Engineer: The target is a DnaA ATPase domain-containing protein from an uncultured Veillonella species: MNTNKNTESTMVSKVALEDNMKDAVADVSSRLRELDYNPMILHGKADRTGQFLEQLKVYEADTIANWNIMEITGDILAKEYTDSVTYGHVADFMERFVKIDRLIVTNFDYVLEQADELEQRAIVRIITALRQNMRQIILTIEDDVLAYEANAIQDMIDLLNNATEVGIK

The starting minibinder is: MEAEKEFKSFYEYLEERFDVEVEENEDGSLTLYLSKEEEGEEIEYTVDLPADPVAAAEKLMDFFLNNLN

A model of the two together, with the target as the first chain:
């Protein structure tokens, strides 16, 4: 095992997938069920990760028919938090996450690169709470997670160090 | 400030749904005792809030996310 000289570095676990999307979807579905790779980071171009998520939904249709699933973009998630604080309904905003079975945050790049410290802290708290309550979390990024390390707050880096990155070609 | 707004939002949400009793400790920290009756059962929580308003809002947010279904 290589010694880390700098604890600020992100050390995301990476998992290799099958080359065809159908087999990759089956593999991801199995790993999500185990919760060992939670949060899961889907790393790839936005059109590819979007296609992957649609195929996953089809593959899991019977299993998750009655699940409460929230899909939201990172920029909208951050904006809705900030608006909730500004207009005095942050509790109502947070209630939205209490009962969900799966949270999918697309364009998580925005959160890592553009969101301010308060937005990042709130999003970390939401994801951490969902993980602690055995709920599934899927994040999508286009660039390598290490590219965002300079802008991410420490709590976010700690969260990402507990995530598993899955490359989507 | 934003911490006070967040705290107030969570506190008001809880007051609408629970009987809330507040104990102020000597160090300025607060202890909230939350109770309600649901389907014939008493549901009770105790939440310790630090004196610092930012930390208190964060603690209340964490309580909310982890305990209210």
């Amino acid at each position: 095992m290589n010694t880390n000289k700098n604890t600020e570095s992100t050390m995301v676990s990476k998992v290799a997938l099958e080359d065809n999307m159908k087999d990759a979807v089956a593999d991801v579905s199995s790993r999500l069920r185990e919760l060992d790779y939670n949060p899961m980071i889907l790393h790839g171009k936005a059109d590819r990760t979007g296609q992957f998520l649609e195929q996953l939904k089809v593959y899991e249709a019977d299993t998750i028919a009655n699940w409460n699933i929230m899909e939201i973009t990172g920029d909208i998630l951050a904006k809705e938090y900030t608006d909730s604080v500004t207009y005095g309904h942050v509790a109502d905003f947070m209630e939205r996450f209490v009962k969900i079975d799966r949270l999918i945050v697309t364009n998580f790049d925005y959160v890592l690169e553009q969101a301010d410290e308060l937005e990042q802290r709130a999003i970390v708290r939401i994801i951490t709470a969902l993980r602690q309550n055995m709920r599934q979390i899927i994040l999508t990024i286009e660039d390598d997670v290490l590219a965002y390390e300079a802008n991410a707050i420490q709590d976010m880096i700690d969260l990402l160090n507990n995530a598993t990155e899955v490359g989507i070609k | 400030m934003e911490a006070e707004k967040e705290f107030k939002s969570f506190y008001e949400y809880l007051e609408e749904r629970f009987d809330v009793e507040v104990e102020e400790n000597e160090d300025g920290s607060l202890t909230l005792y939350l109770s309600k009756e649901e389907e014939g059962e008493e549901i009770e929580y105790t939440v310790d809030l630090p004196a610092d308003p930012v930390a208190a809002a964060e603690k209340l947010m964490d309580f909310f996310l982890n305990n209210l279904n």

Where do they meet?

Analyst: Two binder helices lie against a mostly helical site. The first covers the target's Tyr81, Val85, Val90 and Ala91. The second covers its Met94, Ile126 and Ala129, with acidic side chains reaching its Arg121 and Arg125. All structures and binding effects here are computed, not measured.

Engineer: Would the E6W+S9V mutant outcompete the starting design?

Analyst: No, it is predicted to lose badly. The binder's Glu6 hydrogen-bonds to the target's Tyr81, and its Ser9 to the backbone of Val90 and Ala91. The edits remove both polar groups, a likely cost, though the mutant has no reliable pose to inspect.

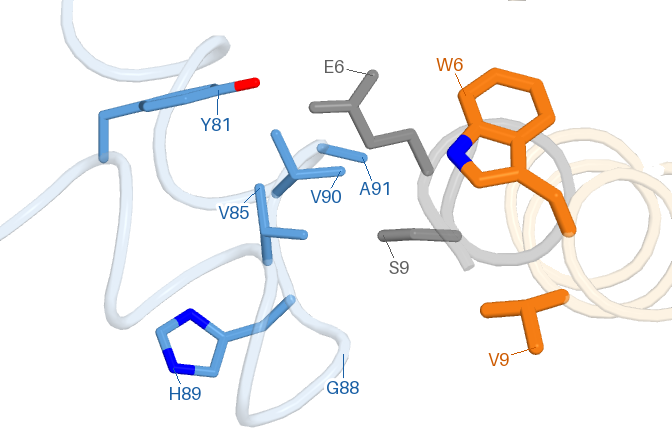
E6W+S9V laid onto the earlier pose near Tyr81, Val90 and Ala91, with old side chains gray, new ones orange and target residues blue. The close-ups each come from a single predicted structure, whose polar contacts are dashed; a bond that most other predictions lack is treated as absent in the text.

Engineer: Does Y13H+M61W strengthen binding?

Analyst: No, predicted binding gets weaker. The binder's Tyr13 hydrogen-bonds to the target's Glu95, while Met61 rests against Met94 and Arg125. Histidine may fall short, or tryptophan may crowd the interface; the placement is too uncertain to tell.

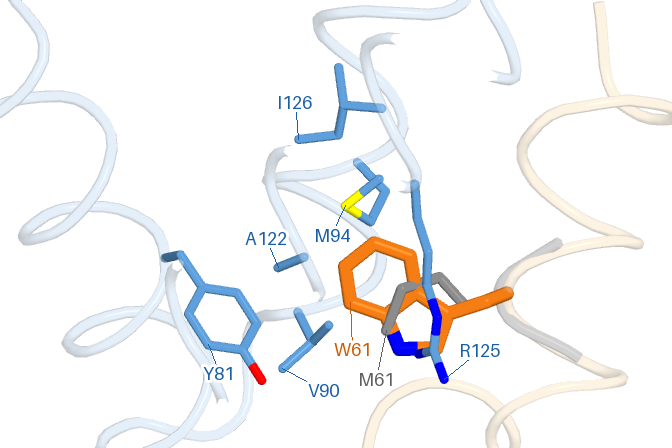
M61W near the target's Met94 and Arg125.

Engineer: Is binding gained or reduced with S9D+L65G?

Analyst: Sharply reduced, in the prediction, with no dependable pose. Aspartate cannot donate a hydrogen bond as Ser9 can. Glycine removes the side chain that Leu65 sets against the target's Met94, Arg125, Ile126 and Ala129, and may loosen the helix. Either could be responsible.

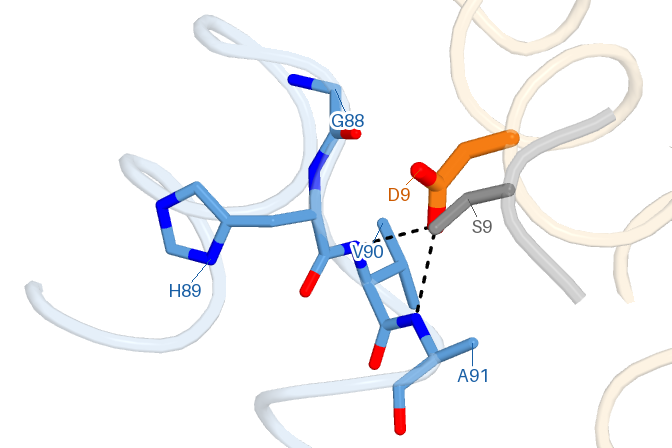
S9D near the target's Val90 and Ala91.

Engineer: Would K5W+D62Q hurt the binder's grip?

Analyst: Yes, it is expected to weaken it. The binder's Lys5 only grazes the target's Val85 and Thr86, but Asp62 forms a salt bridge with Arg125, which neutral glutamine cannot do. That is a possible cause, although the mutant's position is unresolved.

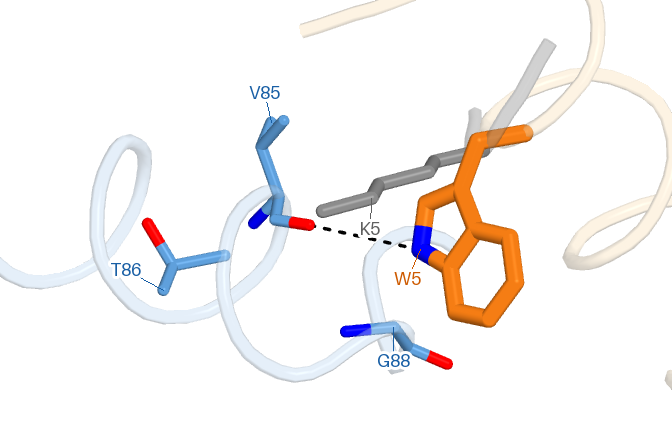
K5W near the target's Val85 and Thr86.

Engineer: Would N66D+L68M outcompete the incumbent?

Analyst: No, plausibly it would lose. The binder's Asn66 hydrogen-bonds to the target's Asn133, and Leu68 brushes Val98. Aspartate trades an amide donor for a charge, but without a trustworthy pose the cause stays open.

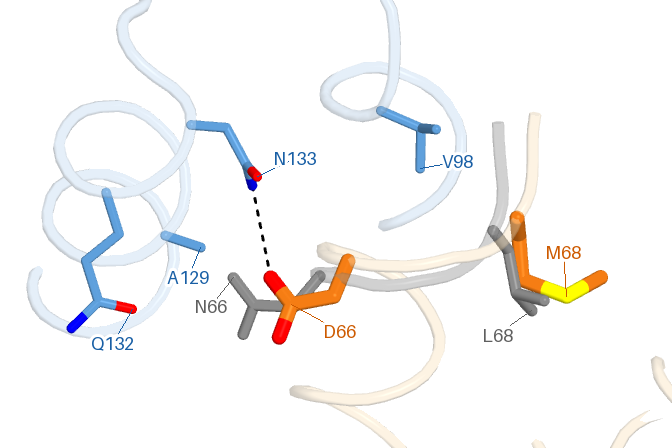
N66D+L68M near the target's Val98 and Asn133.

Engineer: Does E58D strengthen the binder's hold?

Analyst: Yes, it strengthens predicted binding, and this mutant becomes the incumbent. Like the glutamate, Asp58 forms salt bridges with the target's Arg121 and Arg125 and lies against the latter. The contacts don't explain the gain; perhaps a shorter side chain gives up less freedom on binding.

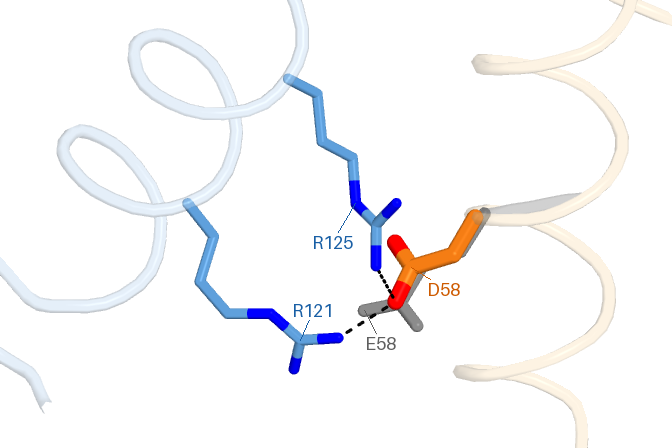
E58D beside the target's Arg121 and Arg125.

Engineer: Is binding gained or reduced with S9I?

Analyst: Greatly reduced, as modelled, and no convincing pose emerges. Isoleucine is bulkier and lacks the hydroxyl that bonds to the target's backbone at Val90 and Ala91. This single edit suggests that the position needs something small and polar.

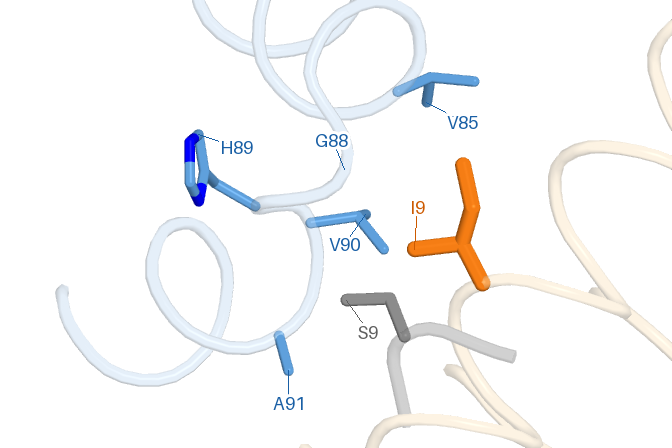
S9I near the target's Gly88, Val90 and Ala91.

Engineer: Would L68G hurt the grip?

Analyst: Yes, predicted binding weakens. The binder's Leu68 makes only glancing contact with the target's Val98, and glycine skims Val98 and Lys99. So little changes that the cause is unclear, though glycine might make the binder's tail floppier.

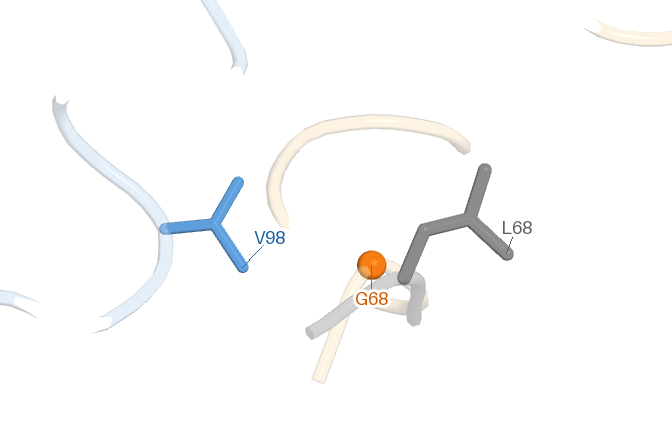
L68G near the target's Val98.

Engineer: Would M61W+N66K outcompete the incumbent?

Analyst: No, it is predicted to fall far behind, with no settled pose. Tryptophan may be too large where the binder's Met61 meets the target's Met94 and Arg125, and lysine replaces the amide that bonds to Asn133. Their effects can't be separated.

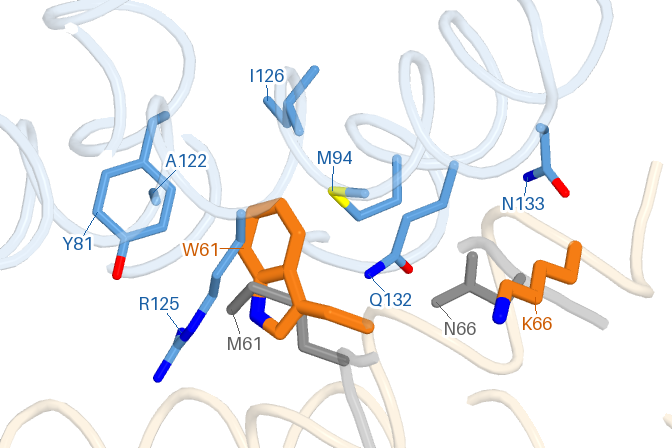
M61W+N66K near the target's Met94, Arg125 and Asn133.

Engineer: Does M61L strengthen binding?

Analyst: No, computed binding gets weaker. Leucine still touches the target's Met94 and Arg125, but the binder's Glu6 loses its packing against Val85, and Leu65 against Arg125. Flexible, unbranched methionine seems to let the helices seat better.

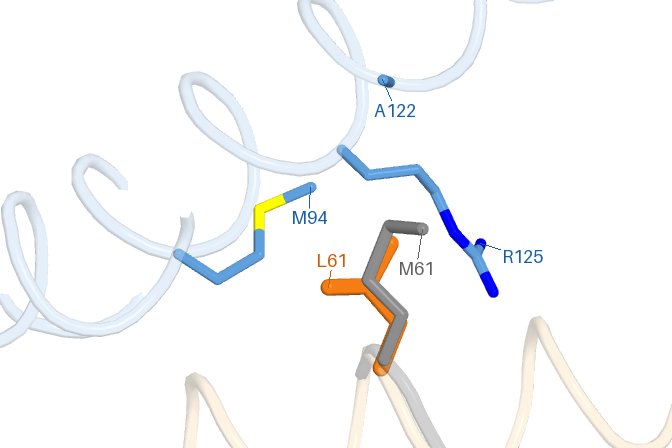
M61L beside the target's Met94 and Arg125.

Engineer: Is binding gained or reduced with M1S+E2W?

Analyst: Gained, by a large predicted margin, so both edits join E58D in the incumbent. Binder residue 1 makes no lasting contact either way. Glu2 touches the target's Val85 and Leu118, whereas Trp2 touches just Leu118. An indole may suit that nonpolar patch better than a carboxylate, but neither edit is tested alone.

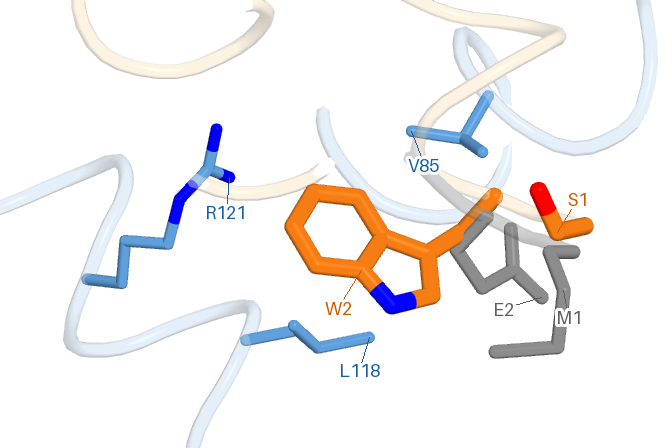
M1S+E2W near the target's Val85, Leu118 and Arg121.

Engineer: Would S9I hurt the grip of this incumbent?

Analyst: Yes, predicted binding drops steeply. Ile9 lies against the target's Val90, but the backbone hydrogen bonds are gone. The binder's Tyr13 also loses its packing against Glu95, and Phe64 against Val98. Nonpolar contact apparently cannot replace the serine hydroxyl.

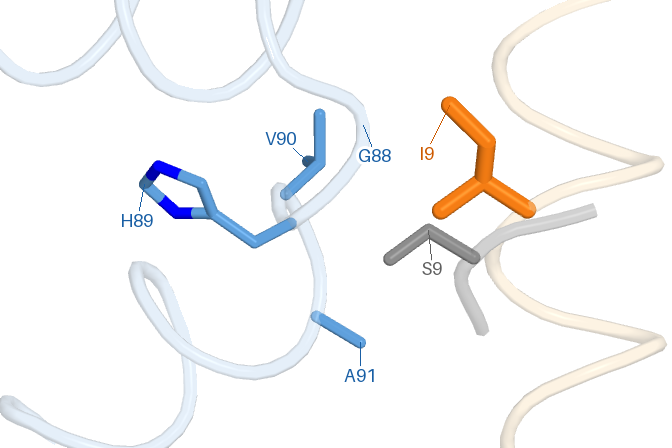
S9I beside the target's Val90 and Ala91.

Engineer: Would F10V+Y13W outcompete the incumbent?

Analyst: No, plausibly it would lose. Trp13 keeps tyrosine's contacts, including the hydrogen bond to the target's Glu95. However, Phe10 covers Val90, Ala91 and Met94, while valine scarcely reaches Ala91. That lost coverage is the likelier cause, and a new salt bridge from the binder's Glu6 to Arg125 doesn't make up the deficit.

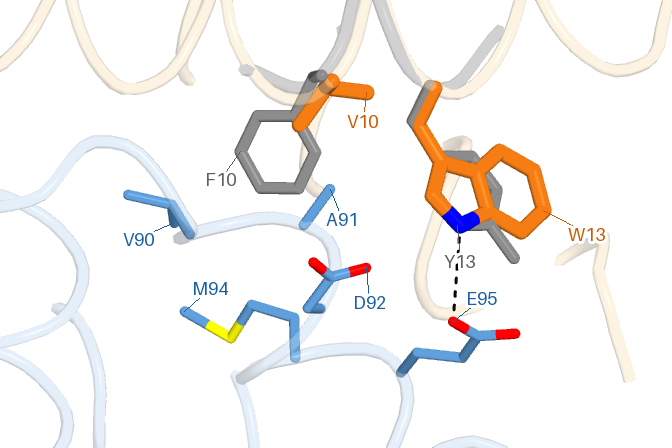
F10V+Y13W near the target's Val90, Ala91, Met94 and Glu95.

Engineer: Does L65I+L68A strengthen the hold?

Analyst: No, modelled binding gets much weaker. Ile65 keeps the target's Met94, Ile126 and Ala129 but loses Arg125, and Ala68 still just brushes Val98. The binder's Trp2 picks up Tyr81 and Thr82, yet Ser9 loses its bond to Ala91. Branching near the backbone at position 65 may shift the fit, though the alanine could also contribute.

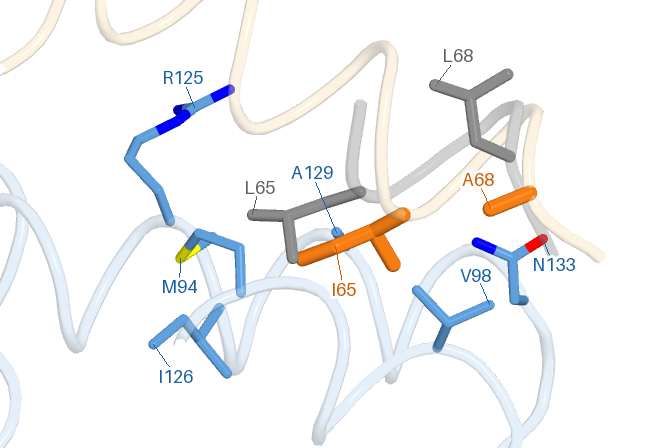
L65I+L68A near the target's Met94, Val98, Arg125 and Ile126.

Engineer: Is binding gained or reduced with V20I+F64L?

Analyst: Gained, the prediction says, and both edits carry forward. Binder residue 20 sits in a strand and has no steady contact with the target. Phe64 touches the target's Ala91, Met94, Glu95 and Val98, while Leu64 keeps only Ala91. Elsewhere Trp2 gains Tyr81 and Thr82, as Glu6 and Ser9 give up some packing. The binder may settle more comfortably, but the contacts can't assign the credit.

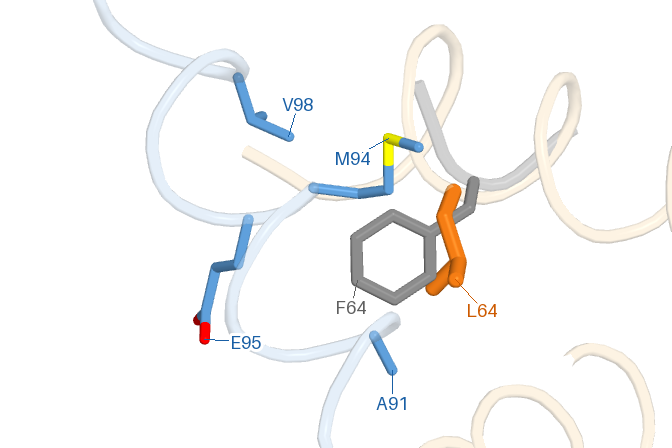
F64L near the target's Ala91, Met94, Glu95 and Val98.

Engineer: Would M61V+L65W hurt the grip?

Analyst: Yes, it is predicted to weaken it severely. Both positions lose the target's Met94. Val61 keeps only Arg125, and Trp65 leaves Arg125 and Ile126 for Phe97, Val98 and Asn133, retaining Ala129. The binder's Glu6 also loses a salt bridge to Arg121. The larger ring probably cannot occupy leucine's place.

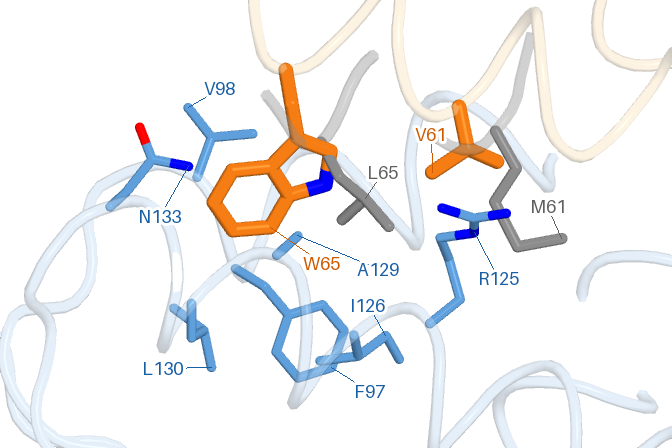
M61V+L65W near the target's Phe97, Val98, Arg125 and Ala129.

Engineer: Which design comes out best?

Analyst: The one carrying M1S+E2W+V20I+E58D+F64L, predicted to bind far better than the start, with a confidently modelled interface: SWAEKEFKSFYEYLEERFDIEVEENEDGSLTLYLSKEEEGEEIEYTVDLPADPVAAADKLMDFLLNNLN

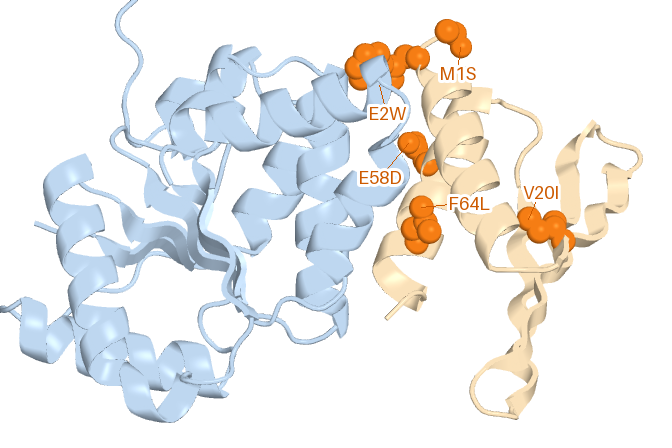
The final complex, with the target pale blue, the binder pale orange and changed side chains as orange spheres.

Engineer: What does this target want from a binder?

Analyst: The predictions favor a nonpolar center with polar anchors around it. The binder's Phe10, Met61 and Leu65 cover the target's Met94 and nearby residues, and Ser9 supplies a small hydroxyl to the backbone at Val90 and Ala91. Acidic Glu6, Asp58 and Asp62 meet the target's Arg121 and Arg125, with aspartate preferred to glutamate at 58. At the edges, Trp2 covers Tyr81, Thr82, Val85 and Leu118, Tyr13 bonds to Glu95, and Asn66 to Asn133.

Single edits argue against isoleucine at binder position 9, leucine at 61 and glycine at 68. Paired edits suggest, less firmly, keeping leucine at 64 and avoiding a smaller residue at 10, tryptophan at 61 or 65, and the loss of charge at 62.